# Editing a Helical Minibinder Against an Archaeal DNA-Binding Domain Protein

The target is a double-stranded DNA-binding domain protein from Candidatus Micrarchaeota.

Target sequence: MSEEEELEQIKKKKLEAKKANEQLKATLRVALEEGAYNRIMNVAVANEELYLTAAKNVLVYYKRTGRKMNEVDLLSLLRAIKEQTETKTTITFHKK

Starting minibinder sequence: SAEEVLKRIDELISILRELGAENDVKFESYVFVLEVMRERIEEGKASEEKMEKFKDFMEQVLIDIIKRLAQ

Modelled complex:
């Protein structure tokens, strides 16, 4: 694969990722009440990994129940995810 | 600087809690996000671009605090 072909492949992957991210946002607007949508977008600014994990759970909840997740439910979900992530991180950092 | 941002984060968290964030899901979520931002900075995982977005978010939080106080 030439350098020109590698550069074009990278550009195509970036465009596909941008398009996928826009699709995710559009889907989250359907799956979340307006306040909850605004809250999860703030999480995306702060921590993309936490955002993506939360988004996955929101979509599973919506698919299972047919209900939009509200702000209270979203915050509870975010806290549960963060606690699991912090516990794993804390254990790793205490290997001294 | 990162130190100025961290100080500002802690100030906003304090103000939000004094305003009763535990009884207001919007303010409670602001505290949550500010704590996540604080951790990212302390871990050294916040680029300059990310730091500017953090500052923008903190301005949004401050605006909402001022609106609450004006009511």

The structures and the changes in binding described here were all computed with a prediction model and none was measured in the laboratory, so whether any of these designs really binds is unknown.

## F32Q

The first edit replaced Phe32, in the binder's second helix, with glutamine. In the starting design, which was also the first working design, the Phe32 ring lay against the target's Leu50, Leu75, Leu78, Arg79 and Lys82, a largely nonpolar site with positive charge beside it.

Predicted binding was about unchanged, and the working design stayed as it was. Gln32 held no lasting contact with the target, and the modelled complex adopted a different arrangement. A polar side chain would not be expected to replace an aromatic ring here, so the contacts do not explain why the prediction held level.

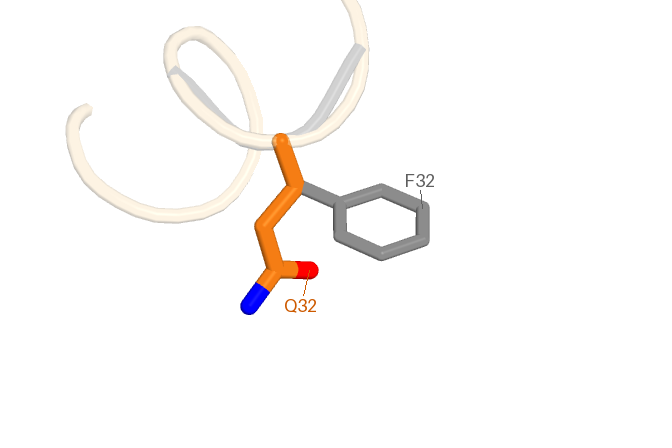
Close-up of F32Q, with the old side chain in gray and the new one in orange; the target is shown in blue in these views, but none of its residues is close enough to be drawn here. Here and below, any dashes link polar atoms that lie close in one sampled model; the discussion ignores those that don't recur across predictions.

## F32L

The same position was then changed to leucine, which is nonpolar like phenylalanine but has no ring. Phe32 still had its five target neighbors: Leu50, Leu75, Leu78, Arg79 and Lys82.

The mutant was a poorer predicted binder, and Phe32 was kept. The model did not settle on a trustworthy placement for this complex, so no new contacts can be read from it. A likely reason is that leucine, though greasy enough, lacks the broad, flat surface of the aromatic ring.

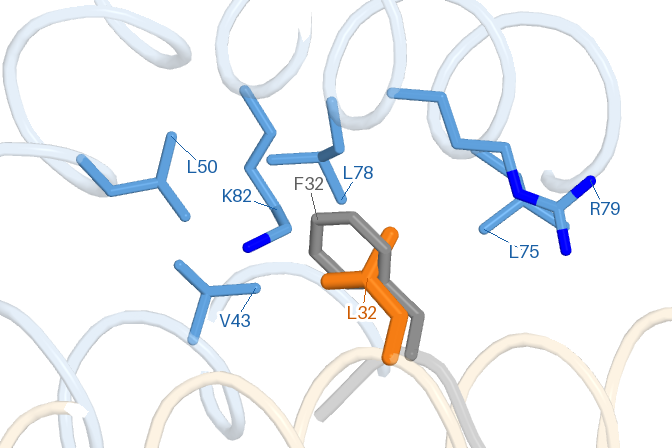
Close-up of F32L, with the target's Val43, Leu50, Leu75, Leu78, Arg79 and Lys82.

## F32W

Next, Phe32 became tryptophan, which keeps the aromatic character but is considerably larger. The residue being replaced touched the same three leucines, together with Arg79 and Lys82.

Here the predicted loss was large, and the edit was not carried forward. Again the modelled placement was too uncertain to give a reliable list of contacts. Size is the plainest candidate for the cause: the double ring of tryptophan may need more room than this site offers.

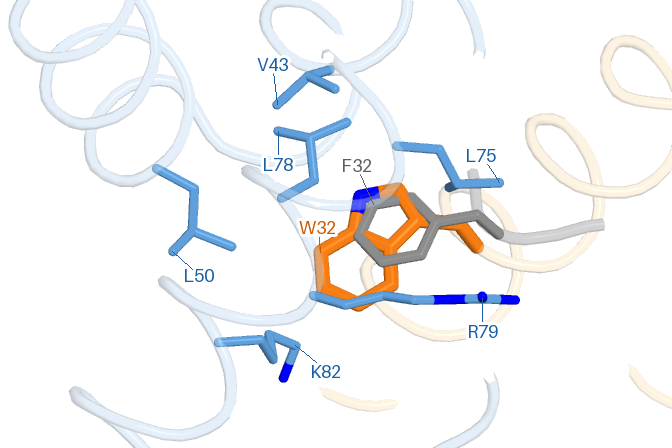
Close-up of F32W, with the target's Val43, Leu50, Leu75, Leu78, Arg79 and Lys82.

## F54L

This edit moved to the binder's third helix, where Phe54 was changed to leucine. Phe54 lay against Val45 and Ala46 of the target, two small nonpolar residues.

Predicted binding was far weaker, so the working design kept Phe54. No dependable arrangement emerged for the mutant, and its contacts cannot be compared directly. The edit removed an aromatic ring while keeping the position nonpolar, which suggests that the ring's larger surface matters here.

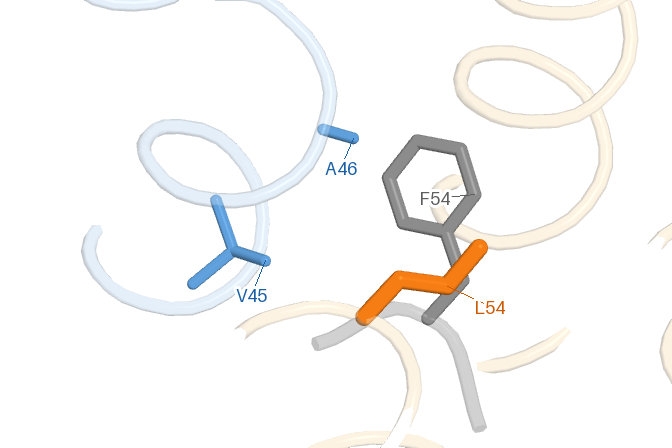
Close-up of F54L, with the target's Val45 and Ala46.

## E28D

Glu28, in the second helix, was shortened to aspartate. The glutamate formed a salt bridge with the target's Arg79 and also lay against Arg79 and Leu75.

The predicted effect was close to nil, and Glu28 stayed in the working design. Asp28 kept the salt bridge with Arg79 and the contact with Leu75, though it no longer rested against Arg79. Nearby, the binder's Ser29 gained a contact with Leu75. The two acids carry the same negative charge, which probably explains why the exchange cost so little.

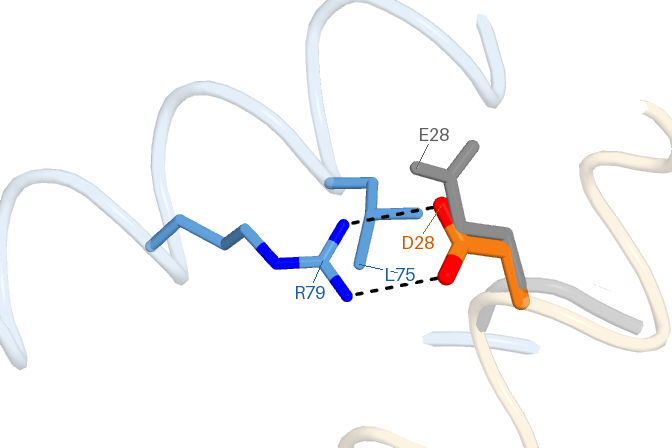
Close-up of E28D, with the target's Leu75 and Arg79.

## Q60E

Gln60, in the third helix, was changed to glutamate, a side chain of similar size that adds a negative charge. The glutamine had made no lasting contact with the target.

The predicted effect was positive, a plain gain, and Q60E entered the working design. Glu60 came into slight contact with the target's Arg39 and Asn42. Elsewhere, the binder's Ser29 now formed hydrogen bonds to Arg39 and Glu71 and touched Leu75. The likely reason is charge: an acidic side chain suits the neighborhood of the positively charged Arg39.

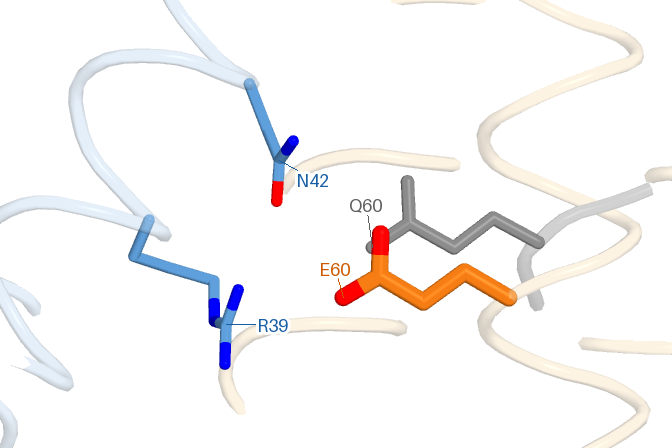
Close-up of Q60E, with the target's Arg39 and Asn42.

## Y30M

With Glu60 in place, Tyr30 in the second helix was replaced by methionine. The tyrosine lay against the target's Arg39.

The mutant was a better predicted binder, again by a plain margin, and Y30M joined Q60E in the working design. Met30 also rested against Arg39, while the binder's Lys53 lost its contact with Val45. The listed contacts therefore do not account for the gain. One possibility is that methionine's flexible, nonpolar chain settles more easily along the long arginine side chain.

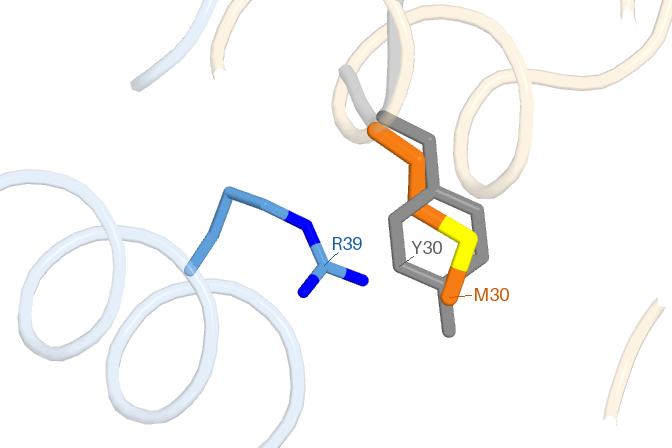
Close-up of Y30M, with the target's Arg39.

## E39D

Glu39, near the end of the second helix, was shortened to aspartate. The glutamate formed a salt bridge with the target's Lys82, but it also sat close to Glu86, which carries the same negative charge.

Predicted binding barely moved, and the working design kept Glu39. Asp39 preserved the salt bridge with Lys82 and was no longer close to Glu86. As the charge was unchanged and the main pairing survived, a near-neutral result is reasonable, although the relief from Glu86 brought no visible benefit.

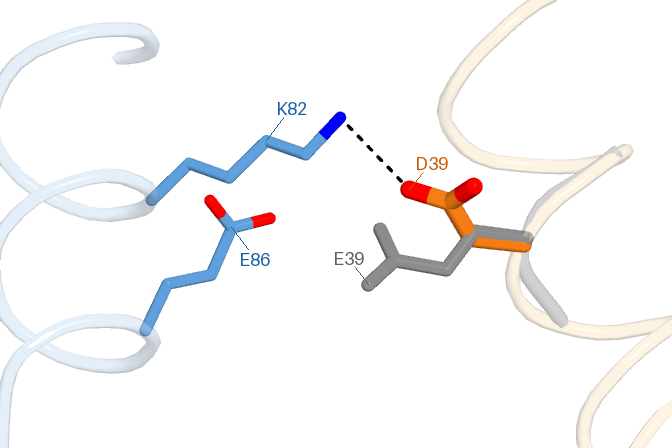
Close-up of E39D, with the target's Lys82 and Glu86.

## M37H

Met37, in the second helix, was changed to histidine. The methionine lay against the target's Ala46, a small nonpolar residue.

This was a much poorer predicted binder, and Met37 was retained. The model gave no placement firm enough for the new contacts to be trusted. Polarity offers a simple explanation: histidine's ring is more polar than methionine's side chain and probably suits a neighbor like Ala46 less well.

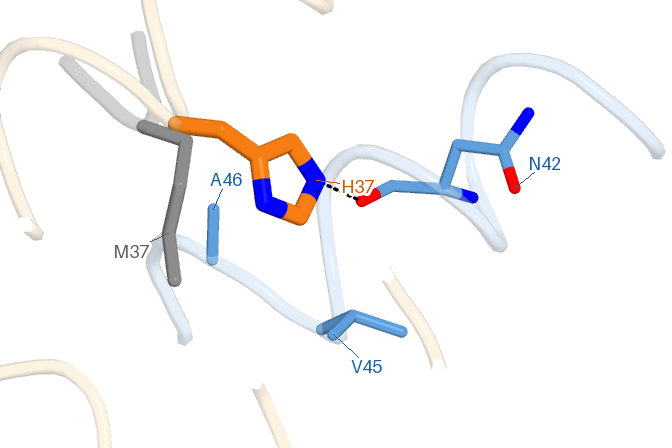
Close-up of M37H, with the target's Asn42, Val45 and Ala46.

## F32Y, with Glu60 and Met30 in place

Phe32 was now changed to tyrosine, which keeps the ring and adds a hydroxyl group. In the working design, the phenylalanine still touched Leu50, Leu75, Leu78, Arg79 and Lys82.

A large predicted loss followed, and the edit was dropped. Yet Tyr32 kept all five contacts and added a hydrogen bond to the backbone of Leu78. Among other binder residues, Lys53 regained its contact with Val45, Val36 lost its contact with Asn47, and Glu39 was no longer close to Glu86. The gained hydrogen bond clearly did not settle the matter; the polar hydroxyl may carry a cost among the leucines that the contact list does not show.

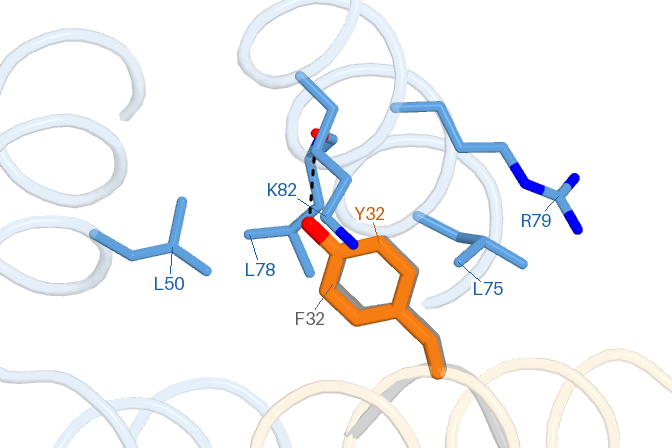
Close-up of F32Y, with the target's Leu50, Leu75, Leu78, Arg79 and Lys82.

## F54Y

The same exchange, phenylalanine to tyrosine, was made at position 54 in the third helix. Phe54 lay against the target's Val45 and Ala46.

The predicted effect was negative, and Phe54 remained. Tyr54 still rested against both residues and formed a hydrogen bond to the backbone of Ala46, so the contacts alone would not have foretold a loss. As the ring was retained, the added polar hydroxyl in a nonpolar setting is the likeliest source of the penalty.

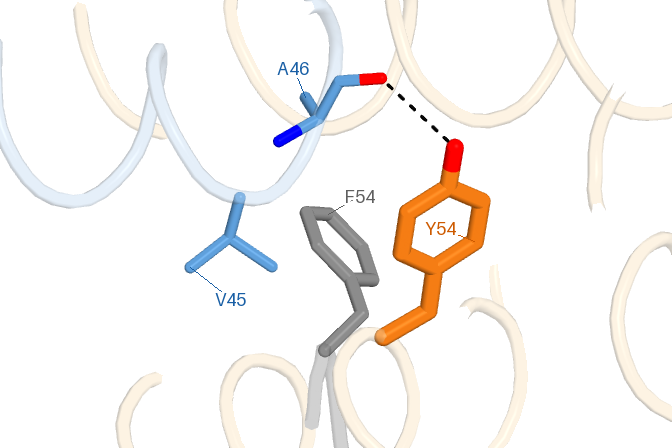
Close-up of F54Y, with the target's Val45 and Ala46.

## F32V

Position 32 was next given valine, a nonpolar side chain much smaller than phenylalanine. The ring it replaced was in contact with Leu50, Leu75, Leu78, Arg79 and Lys82.

Predicted binding was far weaker, leaving the working design unchanged. The mutant's placement was too uncertain for its contacts to be read. Valine is probably too small to cover the surface that the phenylalanine ring had covered.

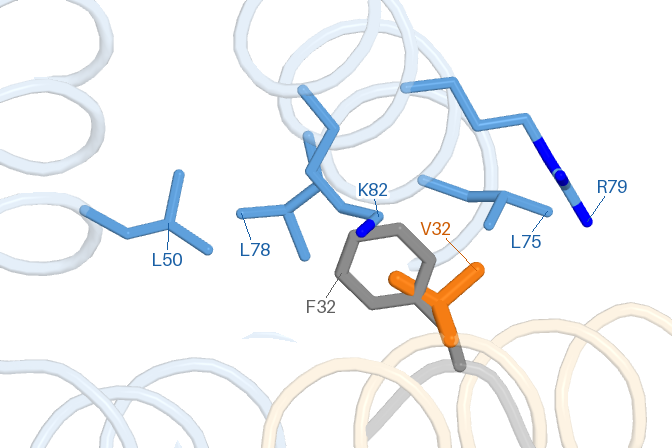
Close-up of F32V, with the target's Leu50, Leu75, Leu78, Arg79 and Lys82.

## S29K

Ser29, in the second helix, was changed to lysine, which is much longer and positively charged. In the working design, the serine formed hydrogen bonds to the target's Arg39 and Glu71 and lay against both.

The predicted loss was large, and Ser29 was kept. The model offered no reliable arrangement for Lys29. Although Glu71 might have attracted the new charge, the bulk of lysine and its repulsion from Arg39 probably outweighed that.

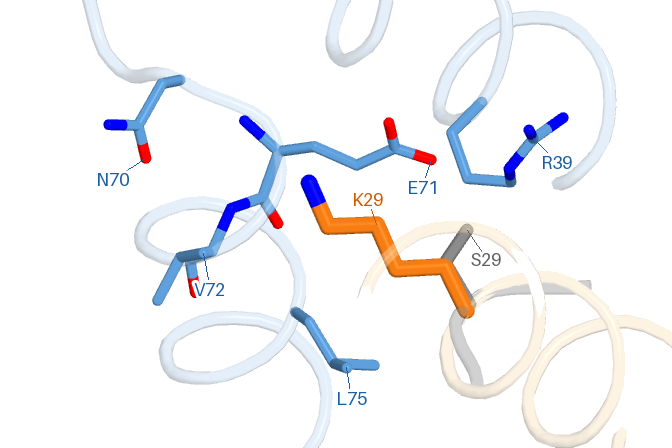
Close-up of S29K, with the target's Arg39, Asn70, Glu71, Val72 and Leu75.

## I66K

Ile66, in the third helix, was changed to lysine, exchanging a nonpolar side chain for a long, positively charged one. The isoleucine had no lasting contact with the target.

The mutant was a better predicted binder by a plain margin, and I66K was carried forward with Q60E and Y30M. Lys66 made no lasting contact with the target either. The contacts therefore leave this gain unexplained.

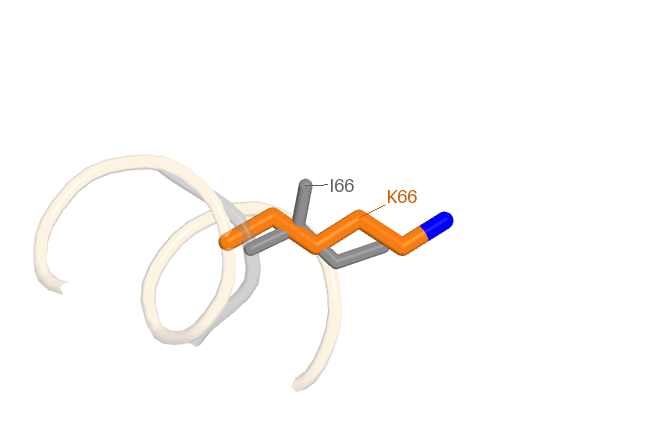
Close-up of I66K, where no target residue is close enough to be drawn.

## F32Y, with Lys66 also in place

Tyrosine was tried again at position 32, now in a working design that carried all three adopted edits. Phe32 still met Leu50, Leu75, Leu78, Arg79 and Lys82.

The predicted effect was strongly negative once more, and phenylalanine stayed. Tyr32 touched the three leucines and Arg79 but not Lys82, and it again formed a hydrogen bond to the backbone of Leu78. The binder's Ser29 lost its contact with Leu75, and Val36 lost its contact with Asn47. The repeat fits the earlier inference that a hydroxyl is poorly suited to this site, whatever hydrogen bond it makes.

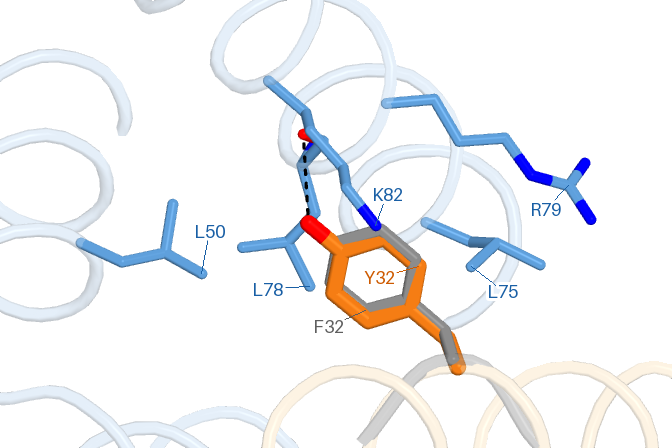
Close-up of F32Y in the later working design, with the target's Leu50, Leu75, Leu78, Arg79 and Lys82.

## V33N

Val33, in the second helix, was changed to asparagine, a polar side chain of roughly similar size. The valine lay against the target's Arg39 and Asn42.

This mutant was a far poorer predicted binder, and Val33 was retained. Asn33 made only slight contact with Arg39, Asn42, Val43 and Ala46. The binder's Ser29 also lost its hydrogen bonds to Arg39 and Glu71, along with its contact against Glu71. The polar amide probably could not replace valine's firm nonpolar contact.

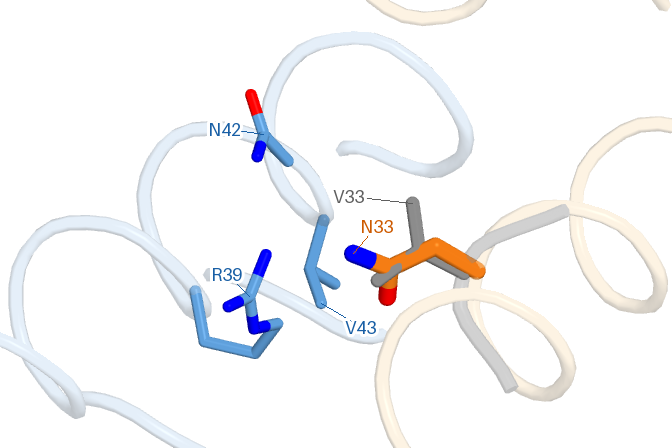
Close-up of V33N, with the target's Arg39, Asn42 and Val43.

## E28D, with Lys66 also in place

Aspartate was tried again at position 28, in the later working design. Glu28 still formed its salt bridge with Arg79 and lay against Arg79 and Leu75.

Predicted binding was again essentially level, and the working design did not change. Asp28 kept the salt bridge and the contact with Leu75 but lost the contact along Arg79. As before, the shared negative charge is the probable reason that the shorter acid was tolerated.

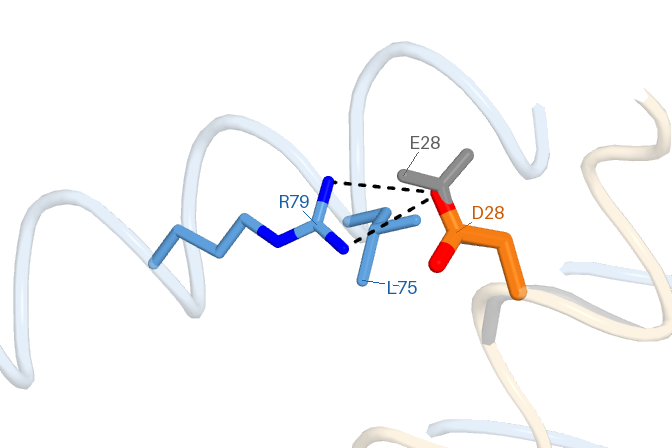
Close-up of E28D in the later working design, with the target's Leu75 and Arg79.

## The best design

The best design was the start with Q60E + Y30M + I66K. It was a far better predicted binder than the starting design, and its modelled interface was confident.

Final minibinder sequence: SAEEVLKRIDELISILRELGAENDVKFESMVFVLEVMRERIEEGKASEEKMEKFKDFMEEVLIDIKKRLAQ

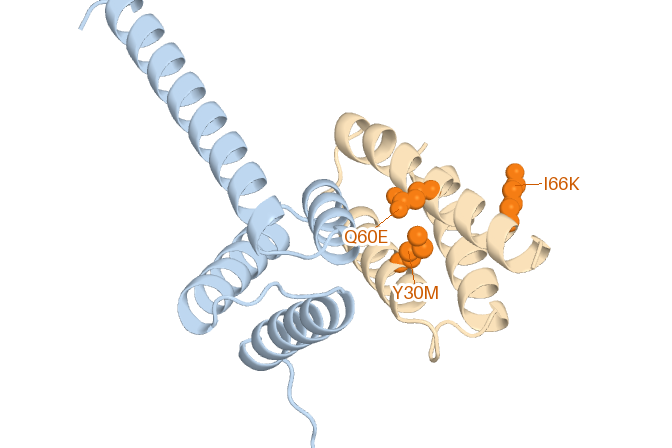
The whole final complex, with the target in pale blue, the binder in pale orange and the side chains that differ from the start shown as orange spheres.

## What this target wants from a binder

The predictions favor a nonpolar core on the binder's second helix, supported by the third. Phenylalanine is the best-supported choice at position 32, against Leu50, Leu75, Leu78, Arg79 and Lys82: leucine, valine, tryptophan and tyrosine all lost ground. Glutamine held level only in a different arrangement, so that result remains a puzzle. Phenylalanine is also favored at position 54, against Val45 and Ala46, where both leucine and tyrosine did worse. At both positions, tyrosine gained a hydrogen bond and still lost, a reminder that an added bond need not pay for added polarity.

Around that core, the predictions favor valine over asparagine at position 33 and methionine over histidine at 37. Val25, Val36, Arg40 and Phe57 also touch the target, but no alternatives were tried there.

Charge matters at the edges. An acid is favored at position 28, facing Arg79, and at 39, facing Lys82; glutamate and aspartate served about equally well at each. Glutamate at 60, near Arg39, improved on glutamine. Small, polar Ser29 suits the space between Arg39 and Glu71, and a long, positive lysine there is best avoided. Methionine was preferred to tyrosine at 30, and lysine to isoleucine at 66, but the contacts do not explain either gain, so those two lessons should be carried to other designs with caution.